Single and combined swaps in a helical minibinder against a DUF3597 domain-containing protein

The target was a bacterial DUF3597 domain-containing protein, and the site chosen on it poses a mixed chemical problem. Small nonpolar patches on its helices lie among acidic and basic side chains, and a polar loop runs along the edge. A binder must cover the greasy patches, answer each charge with its opposite, and avoid burying polar groups without a partner. The structures and the outcomes below are all computed predictions; nothing here was measured at the bench.

Target sequence: MGILSTIFSKIFPSSHPTQNDAANTTAPASDTGVVAGQVTPLVDVEAILNDMAAKNPQKLNWQTSIVDLMKLLDLDSSLAARKELATELLYQGDTNDSAAMNIWLHKQVMAKLAENGGKVPDALKN

Starting binder, 67 residues: ETIEELIRRLETAPQDEHDKIIVQLAKLIKRRVGRERGRVVIRALARRMPNLRGLFDDIRADYLEQQ

Predicted structure:
Amino acid sequence: MGILSTIFSKIFPSSHPTQNDAANTTAPASDTGVVAGQVTPLVDVEAILNDMAAKNPQKLNWQTSIVDLMKLLDLDSSLAARKELATELLYQGDTNDSAAMNIWLHKQVMAKLAENGGKVPDALKN
Amino acid sequence: ETIEELIRRLETAPQDEHDKIIVQLAKLIKRRVGRERGRVVIRALARRMPNLRGLFDDIRADYLEQQ
Repeated sequence: MGILSTIFSKIFPSSHPTQNDAANTTAPASDTGVVAGQVTPLVDVEAILNDMAAKNPQKLNWQTSIVDLMKLLDLDSSLAARKELATELLYQGDTNDSAAMNIWLHKQVMAKLAENGGKVPDALKN
Repeated sequence: ETIEELIRRLETAPQDEHDKIIVQLAKLIKRRVGRERGRVVIRALARRMPNLRGLFDDIRADYLEQQ
């Protein structure tokens, strides 16, 4: 299980489709005309991370800092761990240029969260 | 190009150029003043430009952990 998968598991609940994409929940939602409107749950990642940050005694800036984001999720945020995450995401840059790597990592993690049914602020997706 | 010139460019640059300038700034500070004094400079920049504080905080953390 990679670092990206661990990030997903900490933000998205266990019922979120990671290995069960598609069809295994075929038609459990019989006639779901619900006000909640969640056929495929759109997880509000911003709300989840803000709630975690409010409960954390350390002031973590997850919105702009990949280090703080990983700390907020109780993950190894060391340089070695970030290099490993960069490899998982196919980073093509120089990992010794950690400022560039960190900026790229944060953007990629947010983009992956948005791709997997997360709602993230538009400023963080790019 | 000097550290002060990069700081001025960062303060006047549009938001979509901040990432590039911050990368250049991090490299130059580390090379010119080293990691220990560089952390002090980066902390001052984070206070001066609070909208970029998260990015500067990441640079400071890396200075502590560099191999």

In the starting model, helices 2 and 4 of the binder made the interface. On helix 2, D19 paired with target K107 and touched I103, V23 lay against A99 and A100, and K27 paired with D97. On helix 4, the backbone of G54 hydrogen-bonded to T64, L55 covered I103, and I59 met A99. The side chain of D58 hydrogen-bonded to S65 and to the backbone of I66 and V67. D62 paired with R82 and hydrogen-bonded to S98 and N102, while E65 also paired with R82 and reached L79. Each variant below was compared with the running best at that point.

The variant G54H/E65Y altered two helix 4 positions and was predicted to bind far worse, so the starting design remained the running best. G54 had offered a backbone hydrogen bond to target T64. The E65 side chain had touched S78, hydrogen-bonded to the backbone of L79 and paired with R82. The model could not place either new side chain reliably. Tyrosine has no negative charge to offer R82, which may have contributed, but the two swaps were not separated.

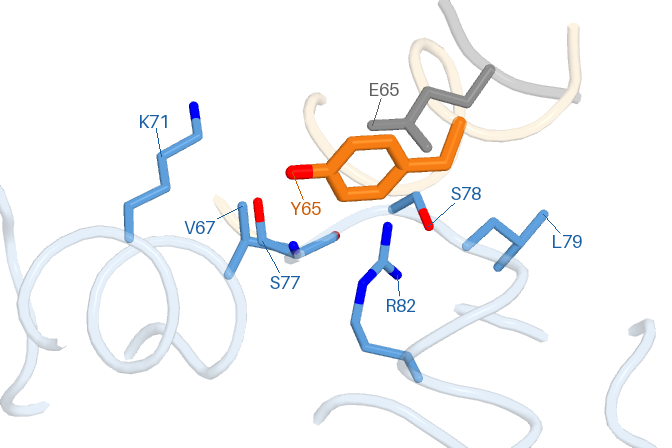
E65Y, with the old side chain in gray, the new one in orange and target residues V67, K71, S77, S78, L79 and R82 in blue, the variant laid onto the earlier design's pose. These views use one predicted model apiece and draw its polar contacts as dashes; some don't hold up in repeat predictions, and the text doesn't count them.

Next came R53W/A61E, also on helix 4, and the model expected it to hurt binding; neither swap was kept. Both original residues sat at the margin, R53 grazing target N61 and A61 grazing V67. The variant had no dependable pose from which to read new contacts. Both swaps brought in larger side chains, which may have been hard to fit at this edge, though the contacts cannot say which one mattered.

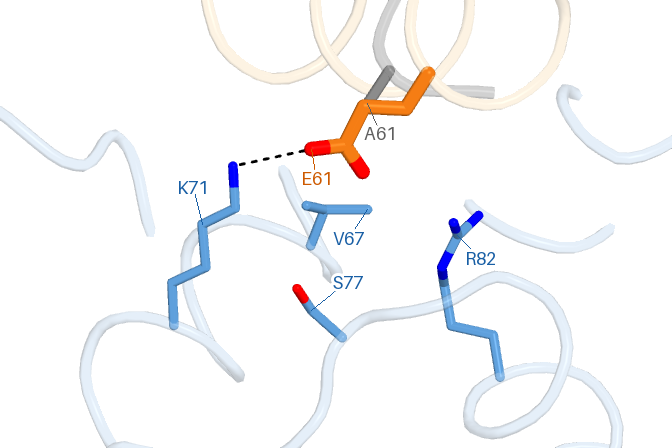
A61E, shown with target residues V67, K71, S77 and R82.

G54A, a lone swap near the start of helix 4, was predicted to bind better and became the running best. A54 now rested against target N61, while the backbone hydrogen bond to T64 was no longer seen. Nearby, L55 moved from I103 to T64, and D58 lost its contact with S65's surface and its hydrogen bond to the backbone of I66, while sitting close to the like-charged D68. The added methyl group probably helped by giving a small nonpolar contact without much bulk.

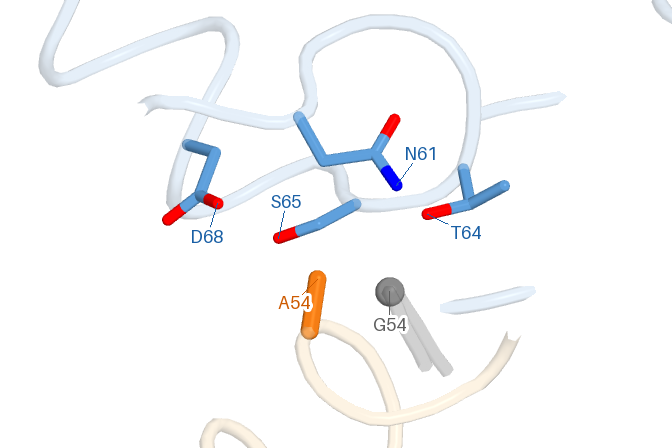
G54A, shown with target residues N61, T64, S65 and D68.

A61R put a long, positively charged side chain on helix 4, and by the model it was much less likely to bind. The running best kept A61. In that design the alanine had no steady contact with the target, so no lost interaction accounts for the drop. With the variant's pose uncertain, the contacts leave this result unexplained.

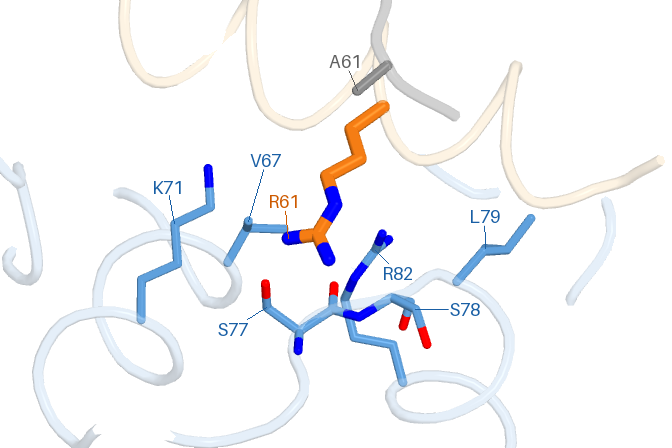
A61R, laid onto the earlier design's pose, with target residues V67, K71, S77, S78, L79 and R82.

D19I/D58V replaced an acid on each of the two interface helices with a nonpolar residue, and a large predicted loss followed; both aspartates stayed. D19 had paired with target K107 and lain against I103 and K107. D58 had hydrogen-bonded to S65 and covered V67, despite the nearby negative charge of D68. Isoleucine and valine can make neither the salt bridge nor the hydrogen bond, a likely reason for the loss, although the share of each swap is unknown.

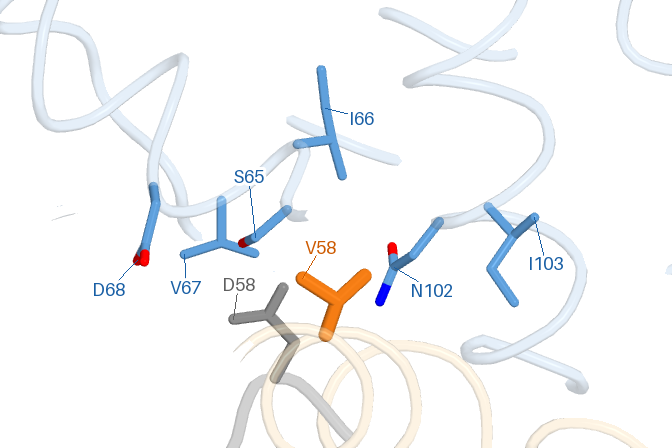
D58V, laid onto the earlier design's pose, with target residues S65, I66, V67, D68, N102 and I103.

K30R, on helix 2, was predicted to make no real difference, and K30 was retained. The lysine side chain had hydrogen-bonded to the backbone of target N96. Arginine kept that bond and added a salt bridge with D97. Both side chains are long and positively charged, which probably explains why they were nearly interchangeable; the extra salt bridge brought no clear gain.

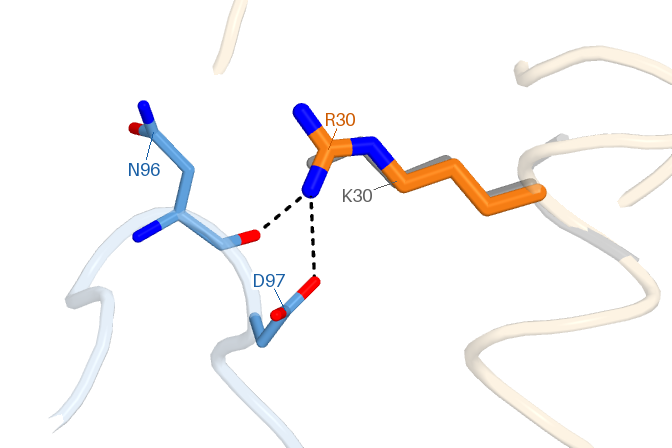
K30R, shown with target residues N96 and D97.

I7T/A54G combined a helix 1 swap with a return to glycine on helix 4, and it was expected to bind worse. The running best was unchanged. Residue 7 had no steady target contact before or after. At position 54, the alanine's contact with target N61 gave way to a faint touch on S65. Losing the methyl group is a plausible cause, in keeping with the gain from G54A, but I7T could also have played a part.

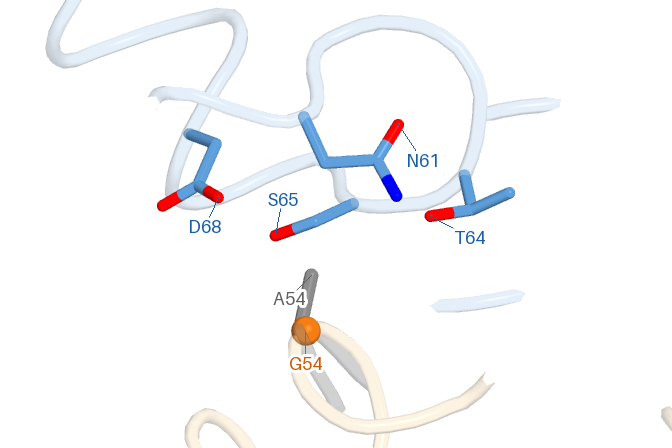
A54G, shown with target residues N61, T64, S65 and D68.

K27R/A54I paired a conservative change on helix 2 with a bulkier residue on helix 4, and the model scored it as far less likely to bind; K27 and A54 were kept. K27 had lain against target D97, and A54 against N61. No trustworthy pose came back for the variant. Since arginine keeps the positive charge that suits D97, the extra size of isoleucine at 54 is the likelier problem, though this pair alone cannot prove it.

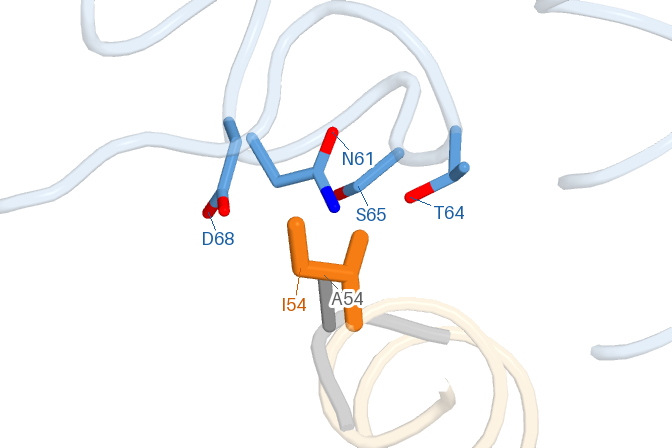
A54I, laid onto the earlier design's pose, with target residues N61, T64, S65 and D68.

V23I/V33L enlarged two nonpolar side chains on helix 2, and it was predicted to bind better, becoming the running best. V23 had covered target A100; I23 covered A100 and also reached I103. The larger side chain probably buried more nonpolar surface. Residue 33 had no steady target contact in either form, so any contribution from V33L could not be seen at the interface, nor ruled out.

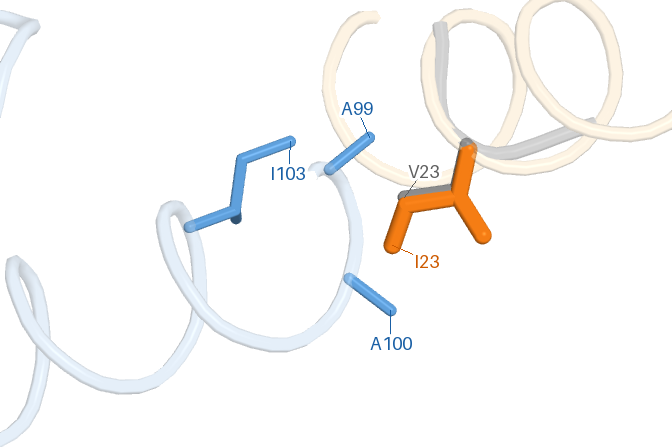
V23I, shown with target residues A99, A100 and I103.

Q15F/L55I/E65D changed one residue on helix 2 and two on helix 4, and a large predicted loss was the result; none was carried forward. Q15's faint touch on target A123 disappeared with phenylalanine. I55 still lay against T64, as L55 had. D65 lost the contact that E65 had made with L79, probably because aspartate is shorter. Whether that lost contact drove the outcome cannot be told from three simultaneous swaps.

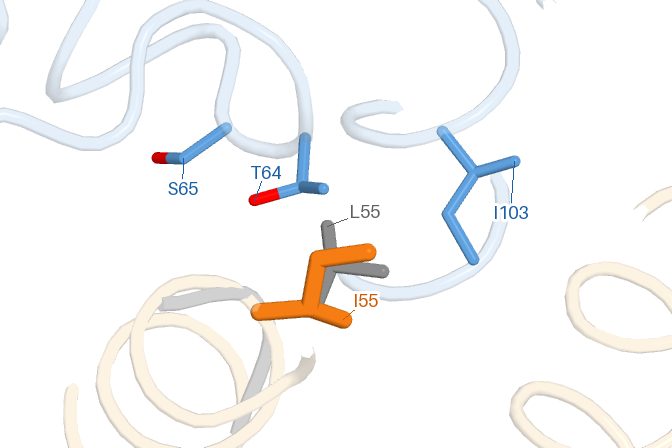
L55I, shown with target residues T64, S65 and I103.

D16K reversed a charge on helix 2, yet by the model the variant was about as likely to bind as before, and D16 stayed. Neither aspartate nor lysine had a steady contact with the target. That absence probably explains the small effect: a charge matters less where no target group is close.

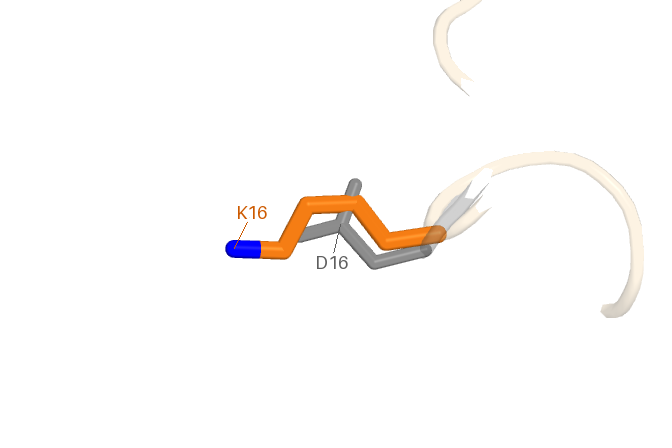
D16K, where no target residue is close enough to be drawn.

D58H/I59Y/E65I altered three contact positions on helix 4 and was expected to hurt binding badly, so all three originals remained. D58 had hydrogen-bonded to target S65 and covered V67, I59 had lain against A99, and E65 had lain against L79. None of the replacements could be placed with confidence. Two of them were bulky rings in a closely packed stretch, which may have been too large, but the swaps were never separated here.

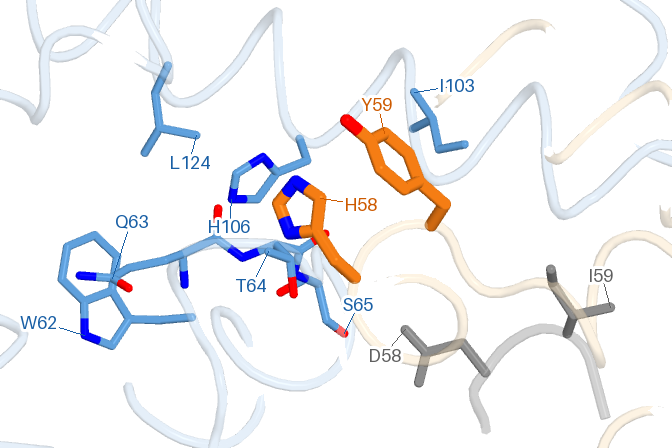
D58H and I59Y, laid onto the earlier design's pose, with target residues W62, Q63, T64, S65, I103, H106 and L124.

K27R/R35Y, on helices 2 and 3, brought a large predicted gain and became the running best. R27 kept both the salt bridge and the packing that K27 had made with target D97, while residue 35 touched nothing steadily in either form. Elsewhere, the K30 side chain's hydrogen bond to the backbone of N96 was present, and Q66 now lay against L79. These modest changes do not explain so large a gain, and neither swap can be given the credit.

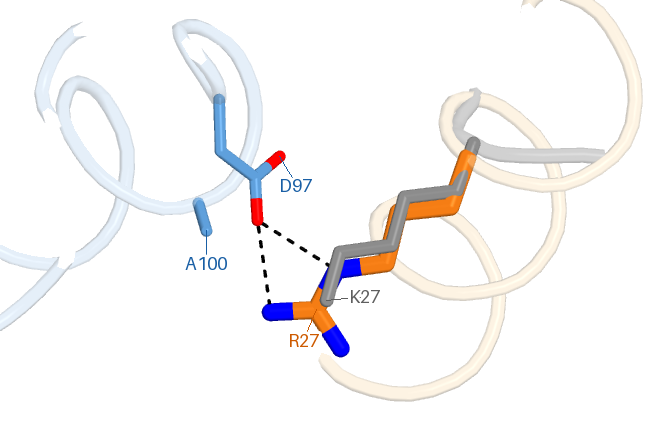
K27R, shown with target residues D97 and A100.

L55I/A61R, both on helix 4, was predicted to leave binding about unchanged, and L55 and A61 were kept. L55 had rested against target T64; I55 rested against I103 instead. R61 came near K71, a clash of like charges. Leucine and isoleucine are similar in size and polarity, which fits the small effect. Why R61 was tolerated here, after the steep loss with A61R in an earlier background, is not clear from the contacts.

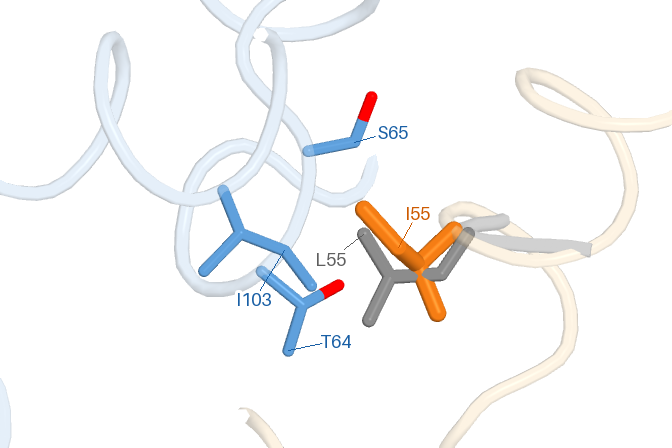
L55I, shown with target residues T64, S65 and I103.

Q15R/R43L/Y63F, spread over helices 2, 3 and 4, was predicted to bind better and became the running best. R15 only grazed target A123, where Q15 had made no steady contact. Residues 43 and 63 had none before or after. The interface therefore offers no real explanation, and the gain belongs to the three swaps together.

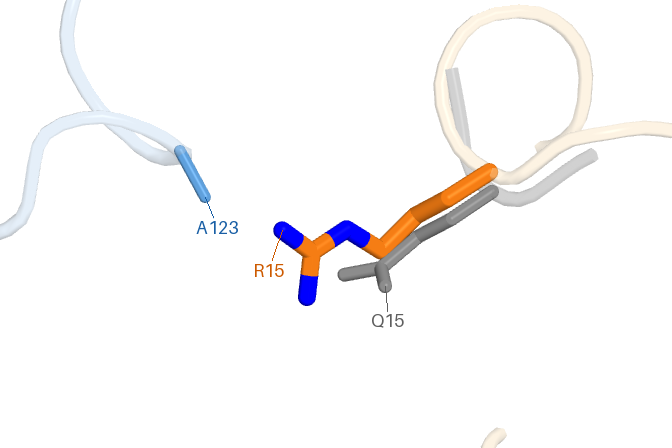
Q15R, shown with target residue A123.

I22Y/D62K/E65K changed one contact on helix 2 and two on helix 4, and the model judged it much less likely to bind; nothing was carried forward. I22 had covered target I103, and E65 had covered L79. D62 had paired with R82 and hydrogen-bonded to S98 and N102. Lysine at 62 would set a positive charge against R82, a probable part of the loss, though I22Y and E65K may have added to it.

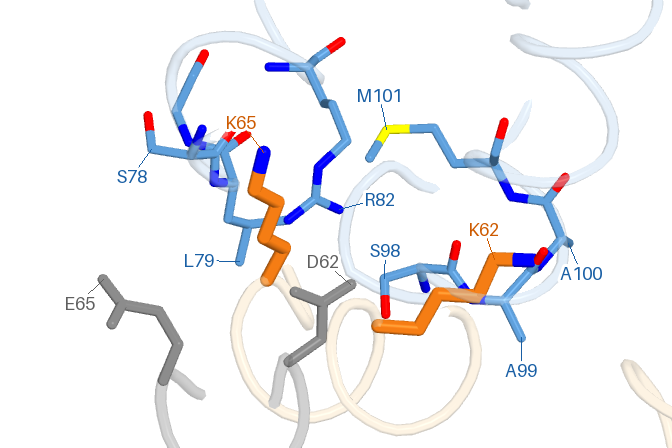
D62K and E65K, laid onto the earlier design's pose, with target residues S78, L79, A80, R82, S98, A99, A100 and M101.

R53K, on helix 4, was predicted to change little, and R53 stayed. The arginine had made only a slight contact with target K59, and lysine made no steady one. The positive charge was kept and there was little contact to lose, which probably accounts for the even result.

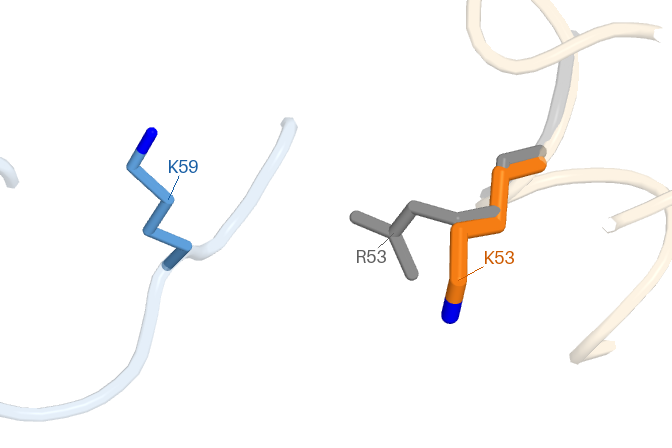
R53K, shown with target residue K59.

D58Q tested position 58 by itself, and a large predicted loss followed, so D58 was retained. The aspartate had hydrogen-bonded to target S65 and covered V67, even with D68's like charge nearby. Glutamine is polar but longer and uncharged, so it probably could not reproduce that arrangement, though without a reliable pose the exact fault is uncertain. Here the loss can be assigned to this one swap.

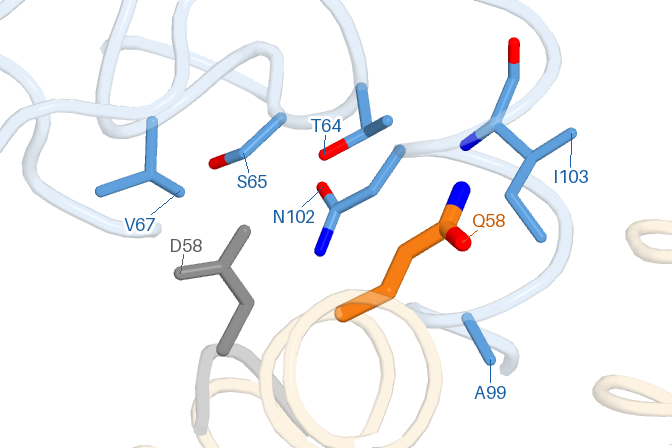
D58Q, laid onto the earlier design's pose, with target residues T64, S65, V67, A99, N102 and I103.

D19N/E65D made small changes on helices 2 and 4, and it was expected to bind about equally well; the running best stood. N19 kept its contact with target I103 but lost the salt bridge with K107, as expected for an uncharged side chain. D65 only skimmed L79, which E65 had covered more fully. Neither weakened contact seemed to cost much in the prediction.

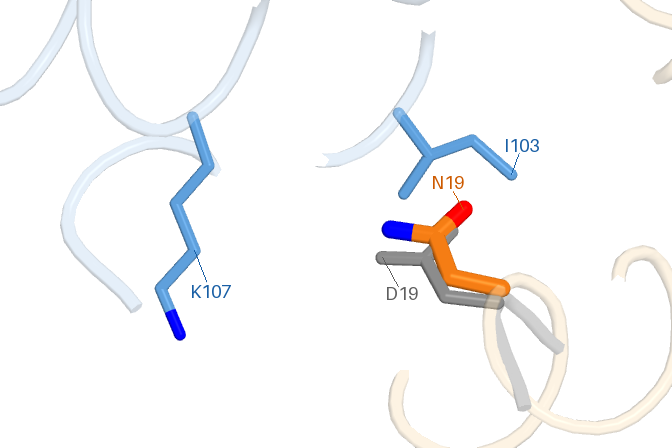
D19N, shown with target residues I103 and K107.

The overall best was therefore the variant carrying Q15R, V23I, K27R, V33L, R35Y, R43L, G54A and Y63F. It was predicted to bind far better than the starting design, with a confidently modelled interface.

Final binder: ETIEELIRRLETAPRDEHDKIIIQLARLIKRRLGYERGRVVILALARRMPNLRALFDDIRADFLEQQ

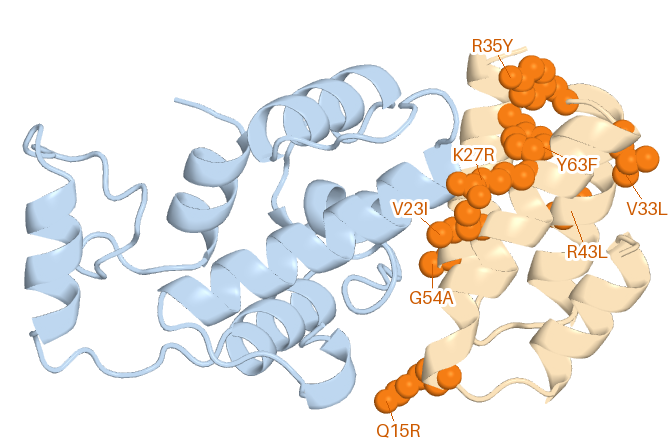
The whole final complex, with the target in pale blue, the binder in pale orange and the side chains that differ from the start as orange spheres.

For this target, the predictions favor a binder whose helices 2 and 4 match a patchwork of small nonpolar and charged groups. The clearest requirement is aspartate at 58, facing S65 and V67: glutamine alone brought a large predicted loss, and valine and histidine failed in combinations. Aspartate at 62 suits R82, S98 and N102, although its only replacement, lysine, was tested alongside other swaps. Position 54 favors alanine; glycine was predicted to be worse, and the bulkier histidine and isoleucine appeared only in combinations that fared far worse.

On helix 2, a positive side chain at 27 suits D97, and lysine or arginine serves at 30 beside N96. Nonpolar residues at 22 and 23 cover I103 and A100, with isoleucine at 23 favored, though it was tested together with V33L. Aspartate at 19 can pair with K107, but asparagine was tolerated. On helix 4, leucine is the safe choice at 55, with isoleucine tolerated in one of two combinations, and isoleucine at 59 meets A99. Glutamate at 65 reaches L79; aspartate was tolerated in one pair but not in a triple swap, while tyrosine, isoleucine and lysine occurred only in failing combinations.

The predictions advise against bulk at 54 and against replacing the acid at 58. Large or charged residues at 61 are a risk, since arginine alone fared far worse, though it was tolerated later beside L55I. Positions away from the target still deserve attention: D16K changed little, but swaps at 33, 35, 43 and 63 were part of predicted gains that the contacts do not fully explain.